Student: What is the starting design, and how does it sit on its target?

The target, a DC1 domain-containing protein from Brassicaceae: MRDEVRSIPSQTSPPVDVECLNTHEHQLHLVPRLIDFTCNACGTQGNRNPYFCLPCNFMIHRECIDLPRVININRHDHLISYTPRLGHGEWKCRVFRKKVEGFYGAYSCSKCATFAVHARCATRTGVWDMVEREGTPEEEEIVP

The starting nanobody: EVQLVESGGGLVQAGGSLRLSCVASGITIEDHMLAWYRQPPGNERDWVATIYLEKTGYADSVKGRFTVSRDNAKNTLYLQMNSLEPEDTATYYCWDNRHRIWGQGTLVTVSS

Tutor: The structures and binding outcomes here are all computed, not measured, and numbering runs sequentially along each chain. The nanobody lies mainly against loops. CDR1 and CDR3 meet the target's R62 to R69 stretch, with CDR3 also reaching E132 and E134. CDR2 contacts target E63, D66, T123 and M130, while framework W47 rests on target M130 and V131.

Student: What does M33I/K55T do?

Tutor: In CDR1, M33 lies against target P68 and W128, its backbone hydrogen-bonded to D66. In CDR2, K55 bonds to the target's T123 backbone. Predicted affinity decreases sharply, and no reliable pose emerges. Both replacements are shorter and branched, so either may fall short of its partners.

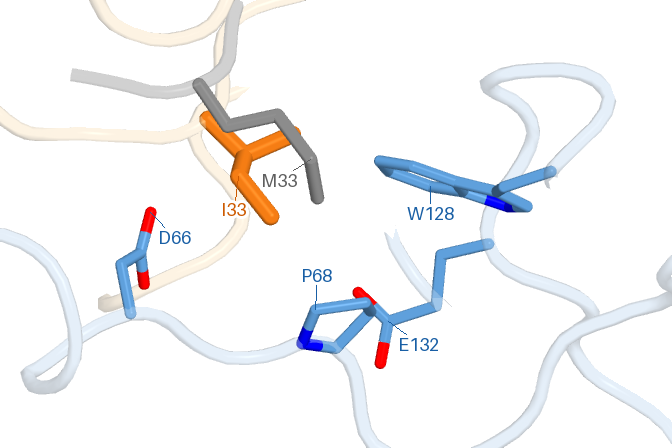
M33I near target D66, P68 and W128, with old side chains gray, new ones orange and target residues blue. The close-ups each come from a single predicted structure, whose polar contacts are dashed; the text counts only contacts that most of the models share.

Student: And Y52L/T56I, both in CDR2?

Tutor: Y52 hydrogen-bonds to the target's E63 backbone and leans on D66; T56 only grazes target M130. The calculation strongly disfavors the pair and cannot place it confidently. Leucine lacks tyrosine's hydroxyl, a plausible cost, though T56I may contribute.

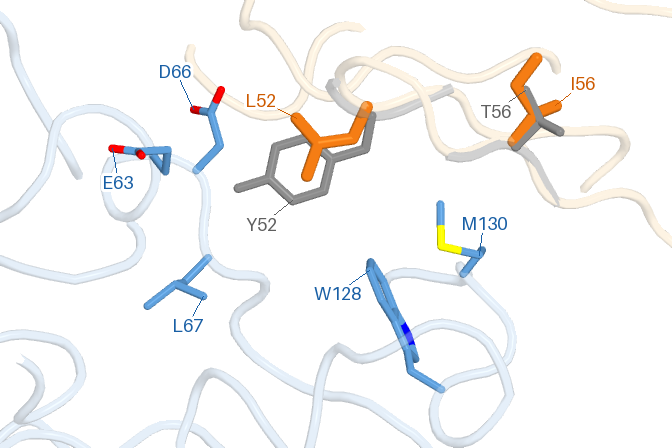
Y52L/T56I near target E63, D66 and M130.

Student: What about T50N alone?

Tutor: T50, in CDR2, touches target M130 and hydrogen-bonds to its backbone. This variant is much less likely to bind, by the model, and has no settled pose. Asparagine can also hydrogen-bond, so threonine's compact shape and methyl group probably matter.

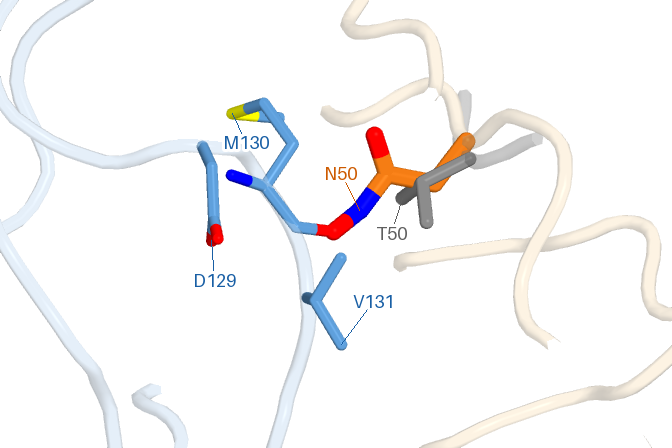
T50N near target D129, M130 and V131.

Student: How does Y52E/L53Y fare?

Tutor: Y52 and its neighbor L53 both contact target E63. The mutations are expected to reduce affinity greatly, and the placement becomes uncertain. Glutamate may be repelled by target E63 and D66, or the new tyrosine may crowd the loop.

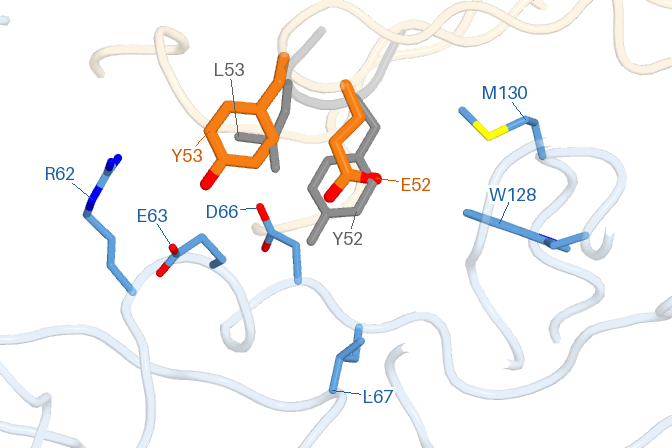
Y52E/L53Y near target R62, E63 and D66.

Student: What happens with R98K?

Tutor: R98, in CDR3, rests on target I65 and forms a salt bridge with D66. Predicted affinity decreases steeply, leaving no dependable pose. Lysine keeps the charge, so shape or hydrogen-bond geometry may matter more in this parent.

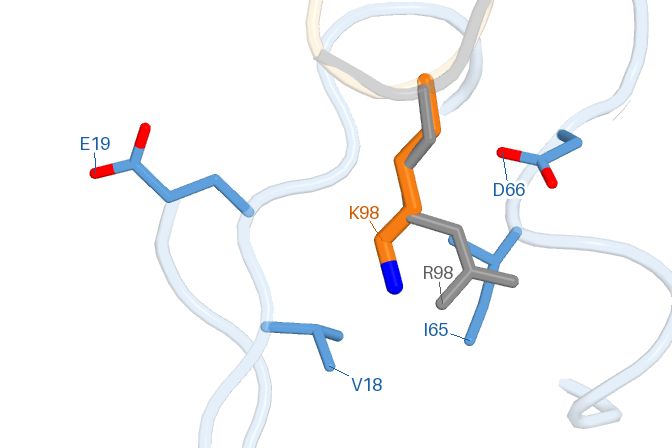
R98K near target I65 and D66.

Student: And R98K/R100K together?

Tutor: Beyond R98's contacts, R100 forms salt bridges with target E132 and E134 while lying against the like-charged R69. The calculation disfavors this variant too, again without a convincing pose. Keeping both charges is apparently not enough, but R98K already suffers alone, so R100K's role is unclear.

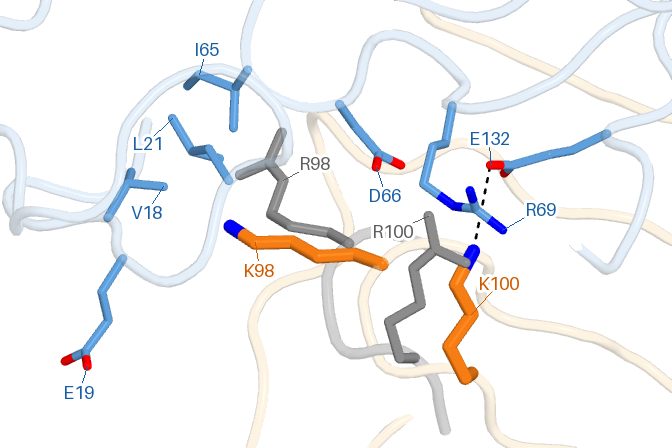
R98K/R100K near target D66, R69 and E132.

Student: What comes of T28W/R100Y?

Tutor: T28, in CDR1, has no lasting target contact, while R100 pairs with the target's glutamates. Binding is far less likely, by the model, and no clear pose forms. Losing those salt bridges is a likely cause, although the bulky tryptophan could also disturb CDR1.

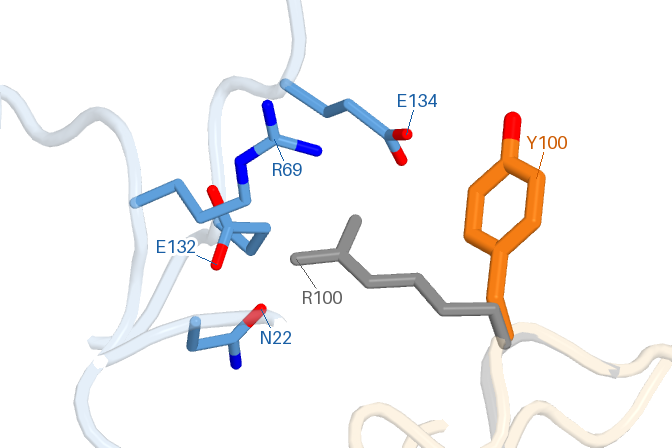
R100Y near target R69, E132 and E134.

Student: How about G26L/R98E?

Tutor: G26, in CDR1, makes no steady contact; R98 pairs with target D66. The variant is expected to reduce affinity severely, and its position is unresolved. Glutamate would put one negative charge beside another, and replacing glycine may strain the loop.

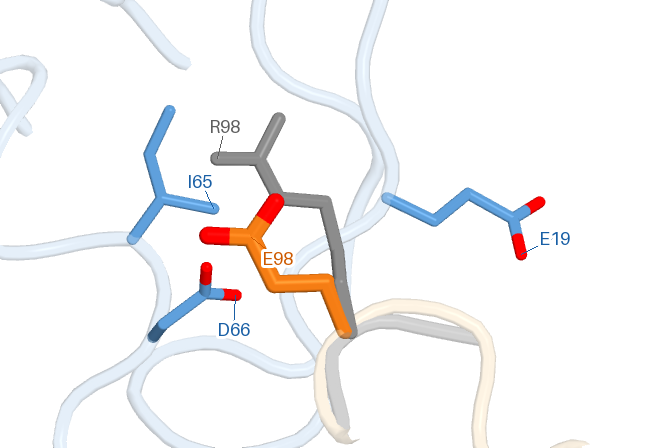
R98E near target E19, I65 and D66.

Student: What does H32F do?

Tutor: H32, in CDR1, just brushes target D66. The calculation heavily disfavors phenylalanine and finds no trustworthy pose. So faint a contact doesn't explain this; histidine may help shape the loop.

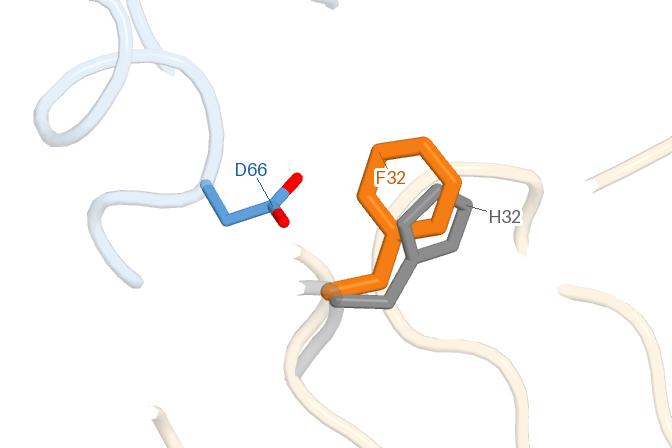
H32F near target D66.

Student: And D31F, next door?

Tutor: D31 sits against target R62 in a salt bridge. Predicted affinity increases, so this variant becomes the parent. F31 lies on target V16, R62 and I65, and covering that partly nonpolar patch seems to outweigh the lost charge pair. Elsewhere, R98 leaves target I65, while framework Y37, R45 and W47 gain contacts with target T136, P137 and E138, respectively.

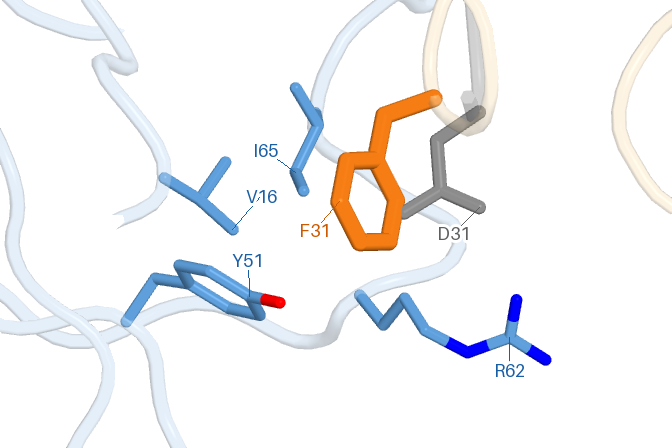
D31F near target V16, Y51, R62 and I65.

Student: What does N97D/R100F do to this parent?

Tutor: In CDR3, N97 hydrogen-bonds to target D66 and, through backbone, to R69, and touches E132. R100 pairs with target E134. The calculation strongly disfavors the variant, whose pose is uncertain. Adding an acid and removing a base probably suits these acidic neighbors poorly.

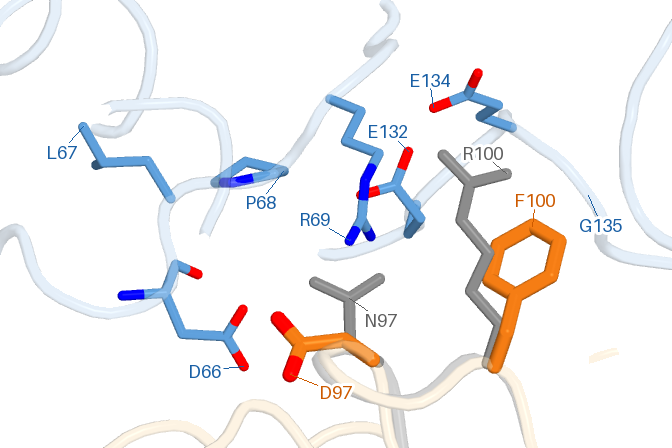
N97D/R100F near target D66, R69, E132 and E134.

Student: And N97E/R100W?

Tutor: These replace the same partners of target D66 and E134. Predicted affinity decreases markedly, with no stable placement. The charge shift is the same, so repulsion and the missing salt bridge are again plausible, though neither mutation is isolated.

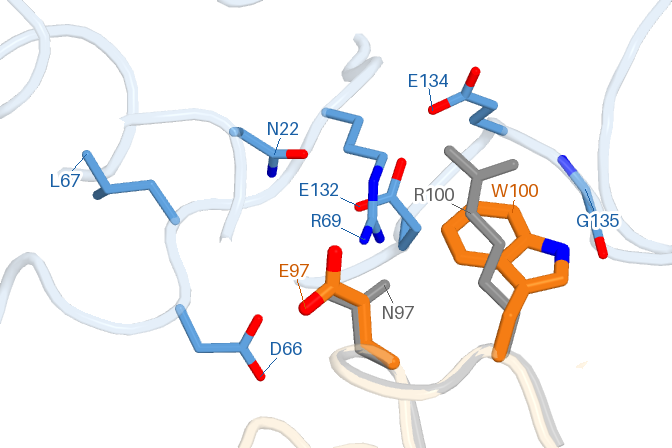
N97E/R100W near target D66, R69, E132 and E134.

Student: What about F31N/M33K?

Tutor: F31 covers target V16, R62 and I65, and M33 rests on target P68 and W128. The variant is much less likely to bind, by the model, and cannot be placed reliably. Both nonpolar contacts turn polar, and burying lysine may be especially costly.

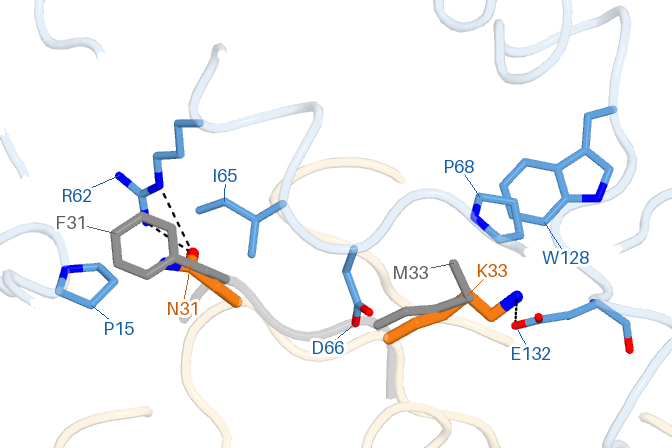
F31N/M33K near target R62, I65, P68 and W128.

Student: How does N97G/R98S turn out?

Tutor: N97 bonds to target D66 and R69. In this parent, R98 bonds to the target's D17 backbone and touches V18, L21 and D66. Predicted affinity is essentially unchanged, and the parent stays. G97 has no steady contact, but S98 hydrogen-bonds to target D66. Binder M33 gains target E132, W47 loses its bond to E138, and D96 no longer sits close to the like-charged D66. These changes may offset one another, so arginine is not indispensable at 98 here.

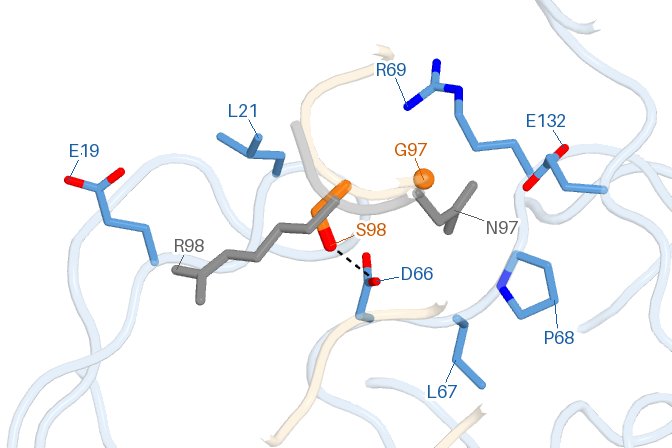
N97G/R98S near target L21, D66 and R69.

Student: What happens with F31P/K55R?

Tutor: F31 lies on target V16, R62 and I65; K55 bonds to the target's T123 backbone and touches M130. The pair is expected to enhance affinity and becomes the parent. P31 rests on target P15 and I65, while R55 keeps lysine's contacts. Proline may preserve enough nonpolar contact, but the contacts don't show which mutation helps.

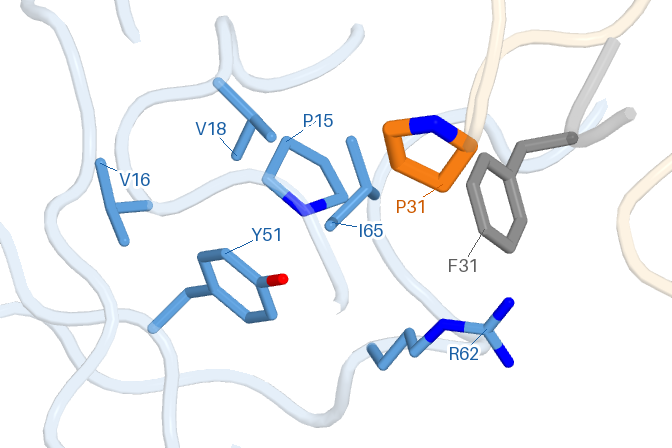
F31P near target P15, V16, R62 and I65.

Student: And Y52K?

Tutor: Y52 now hydrogen-bonds to the backbone of target E63 and D66, and leans on D66. Lysine is less likely to bind, by the model, so the parent stays. K52 keeps the E63 bond and still touches D66, but the D66 bond goes, as does W47's bond to target E138. Tyrosine's fit seems to count for more than a complementary charge.

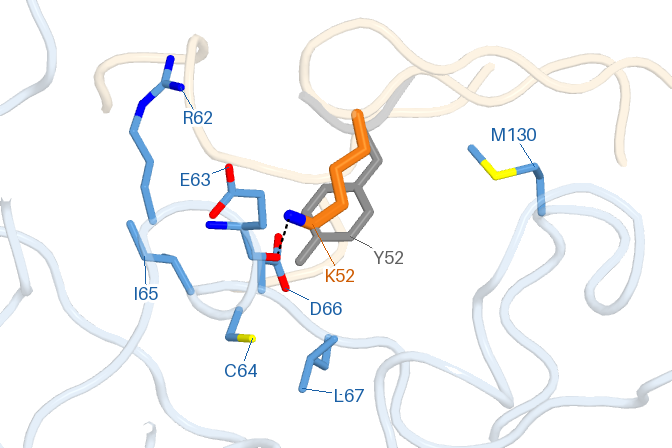
Y52K near target E63, I65 and D66.

Student: What does P31F/G57N do?

Tutor: P31 touches target P15 and I65, while G57, in CDR2, barely reaches target M130. The calculation favors this variant, and both mutations are kept. F31 covers target V16, Y51 and I65; N57 bonds to the target's D129 backbone and rests on M130. Binder Y52 adds contacts with target E63 and I65, and R55 bonds to T125, although E30 loses a salt bridge to R62 and W47 leaves M130. A more fully engaged CDR2 may explain the gain, but credit cannot be divided between the mutations.

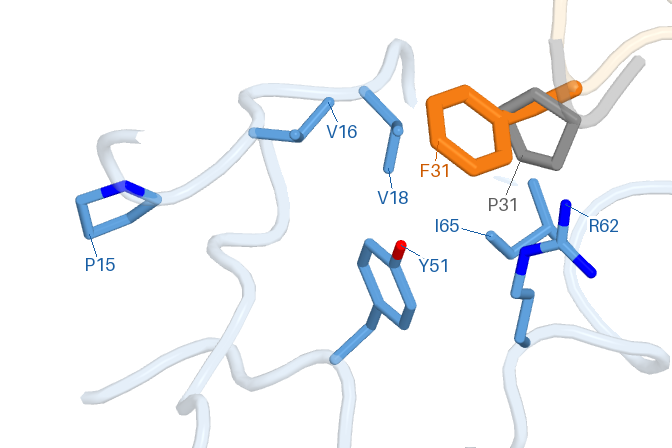
P31F near target P15, V16, Y51 and I65.

Student: Which design is best overall?

Tutor: That one, carrying D31F/K55R/G57N relative to the start. Its predicted affinity is far higher, and its interface is modelled with confidence.

Its sequence: EVQLVESGGGLVQAGGSLRLSCVASGITIEFHMLAWYRQPPGNERDWVATIYLERTNYADSVKGRFTVSRDNAKNTLYLQMNSLEPEDTATYYCWDNRHRIWGQGTLVTVSS

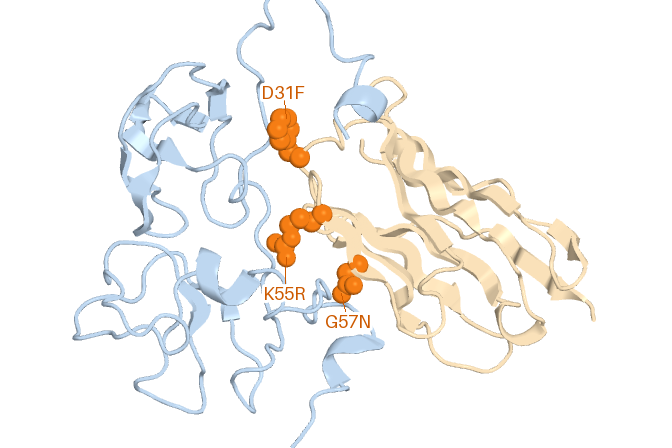
The whole final complex, with the target pale blue, the binder pale orange and side chains that differ from the start as orange spheres.

Student: So what does this target want from a binder?

Tutor: The predictions favor a nonpolar residue at binder position 31 against target I65, with phenylalanine the best supported, and methionine at 33 against target P68 and W128. In CDR2, they favor side chains that hydrogen-bond to the target's loop backbone: threonine at 50, tyrosine at 52 and, with less direct evidence, arginine at 55 and asparagine at 57. In CDR3, they favor a hydrogen-bond donor for target D66 from position 97 or 98, and arginine at 100 near target E134, though 100 is never changed alone.

They argue against acids at 52, 97 or 98 and aromatics at 100, although each appears only alongside another mutation. They also caution against assuming that a similar side chain or a faint contact makes a swap safe, as T50N, R98K and H32F show.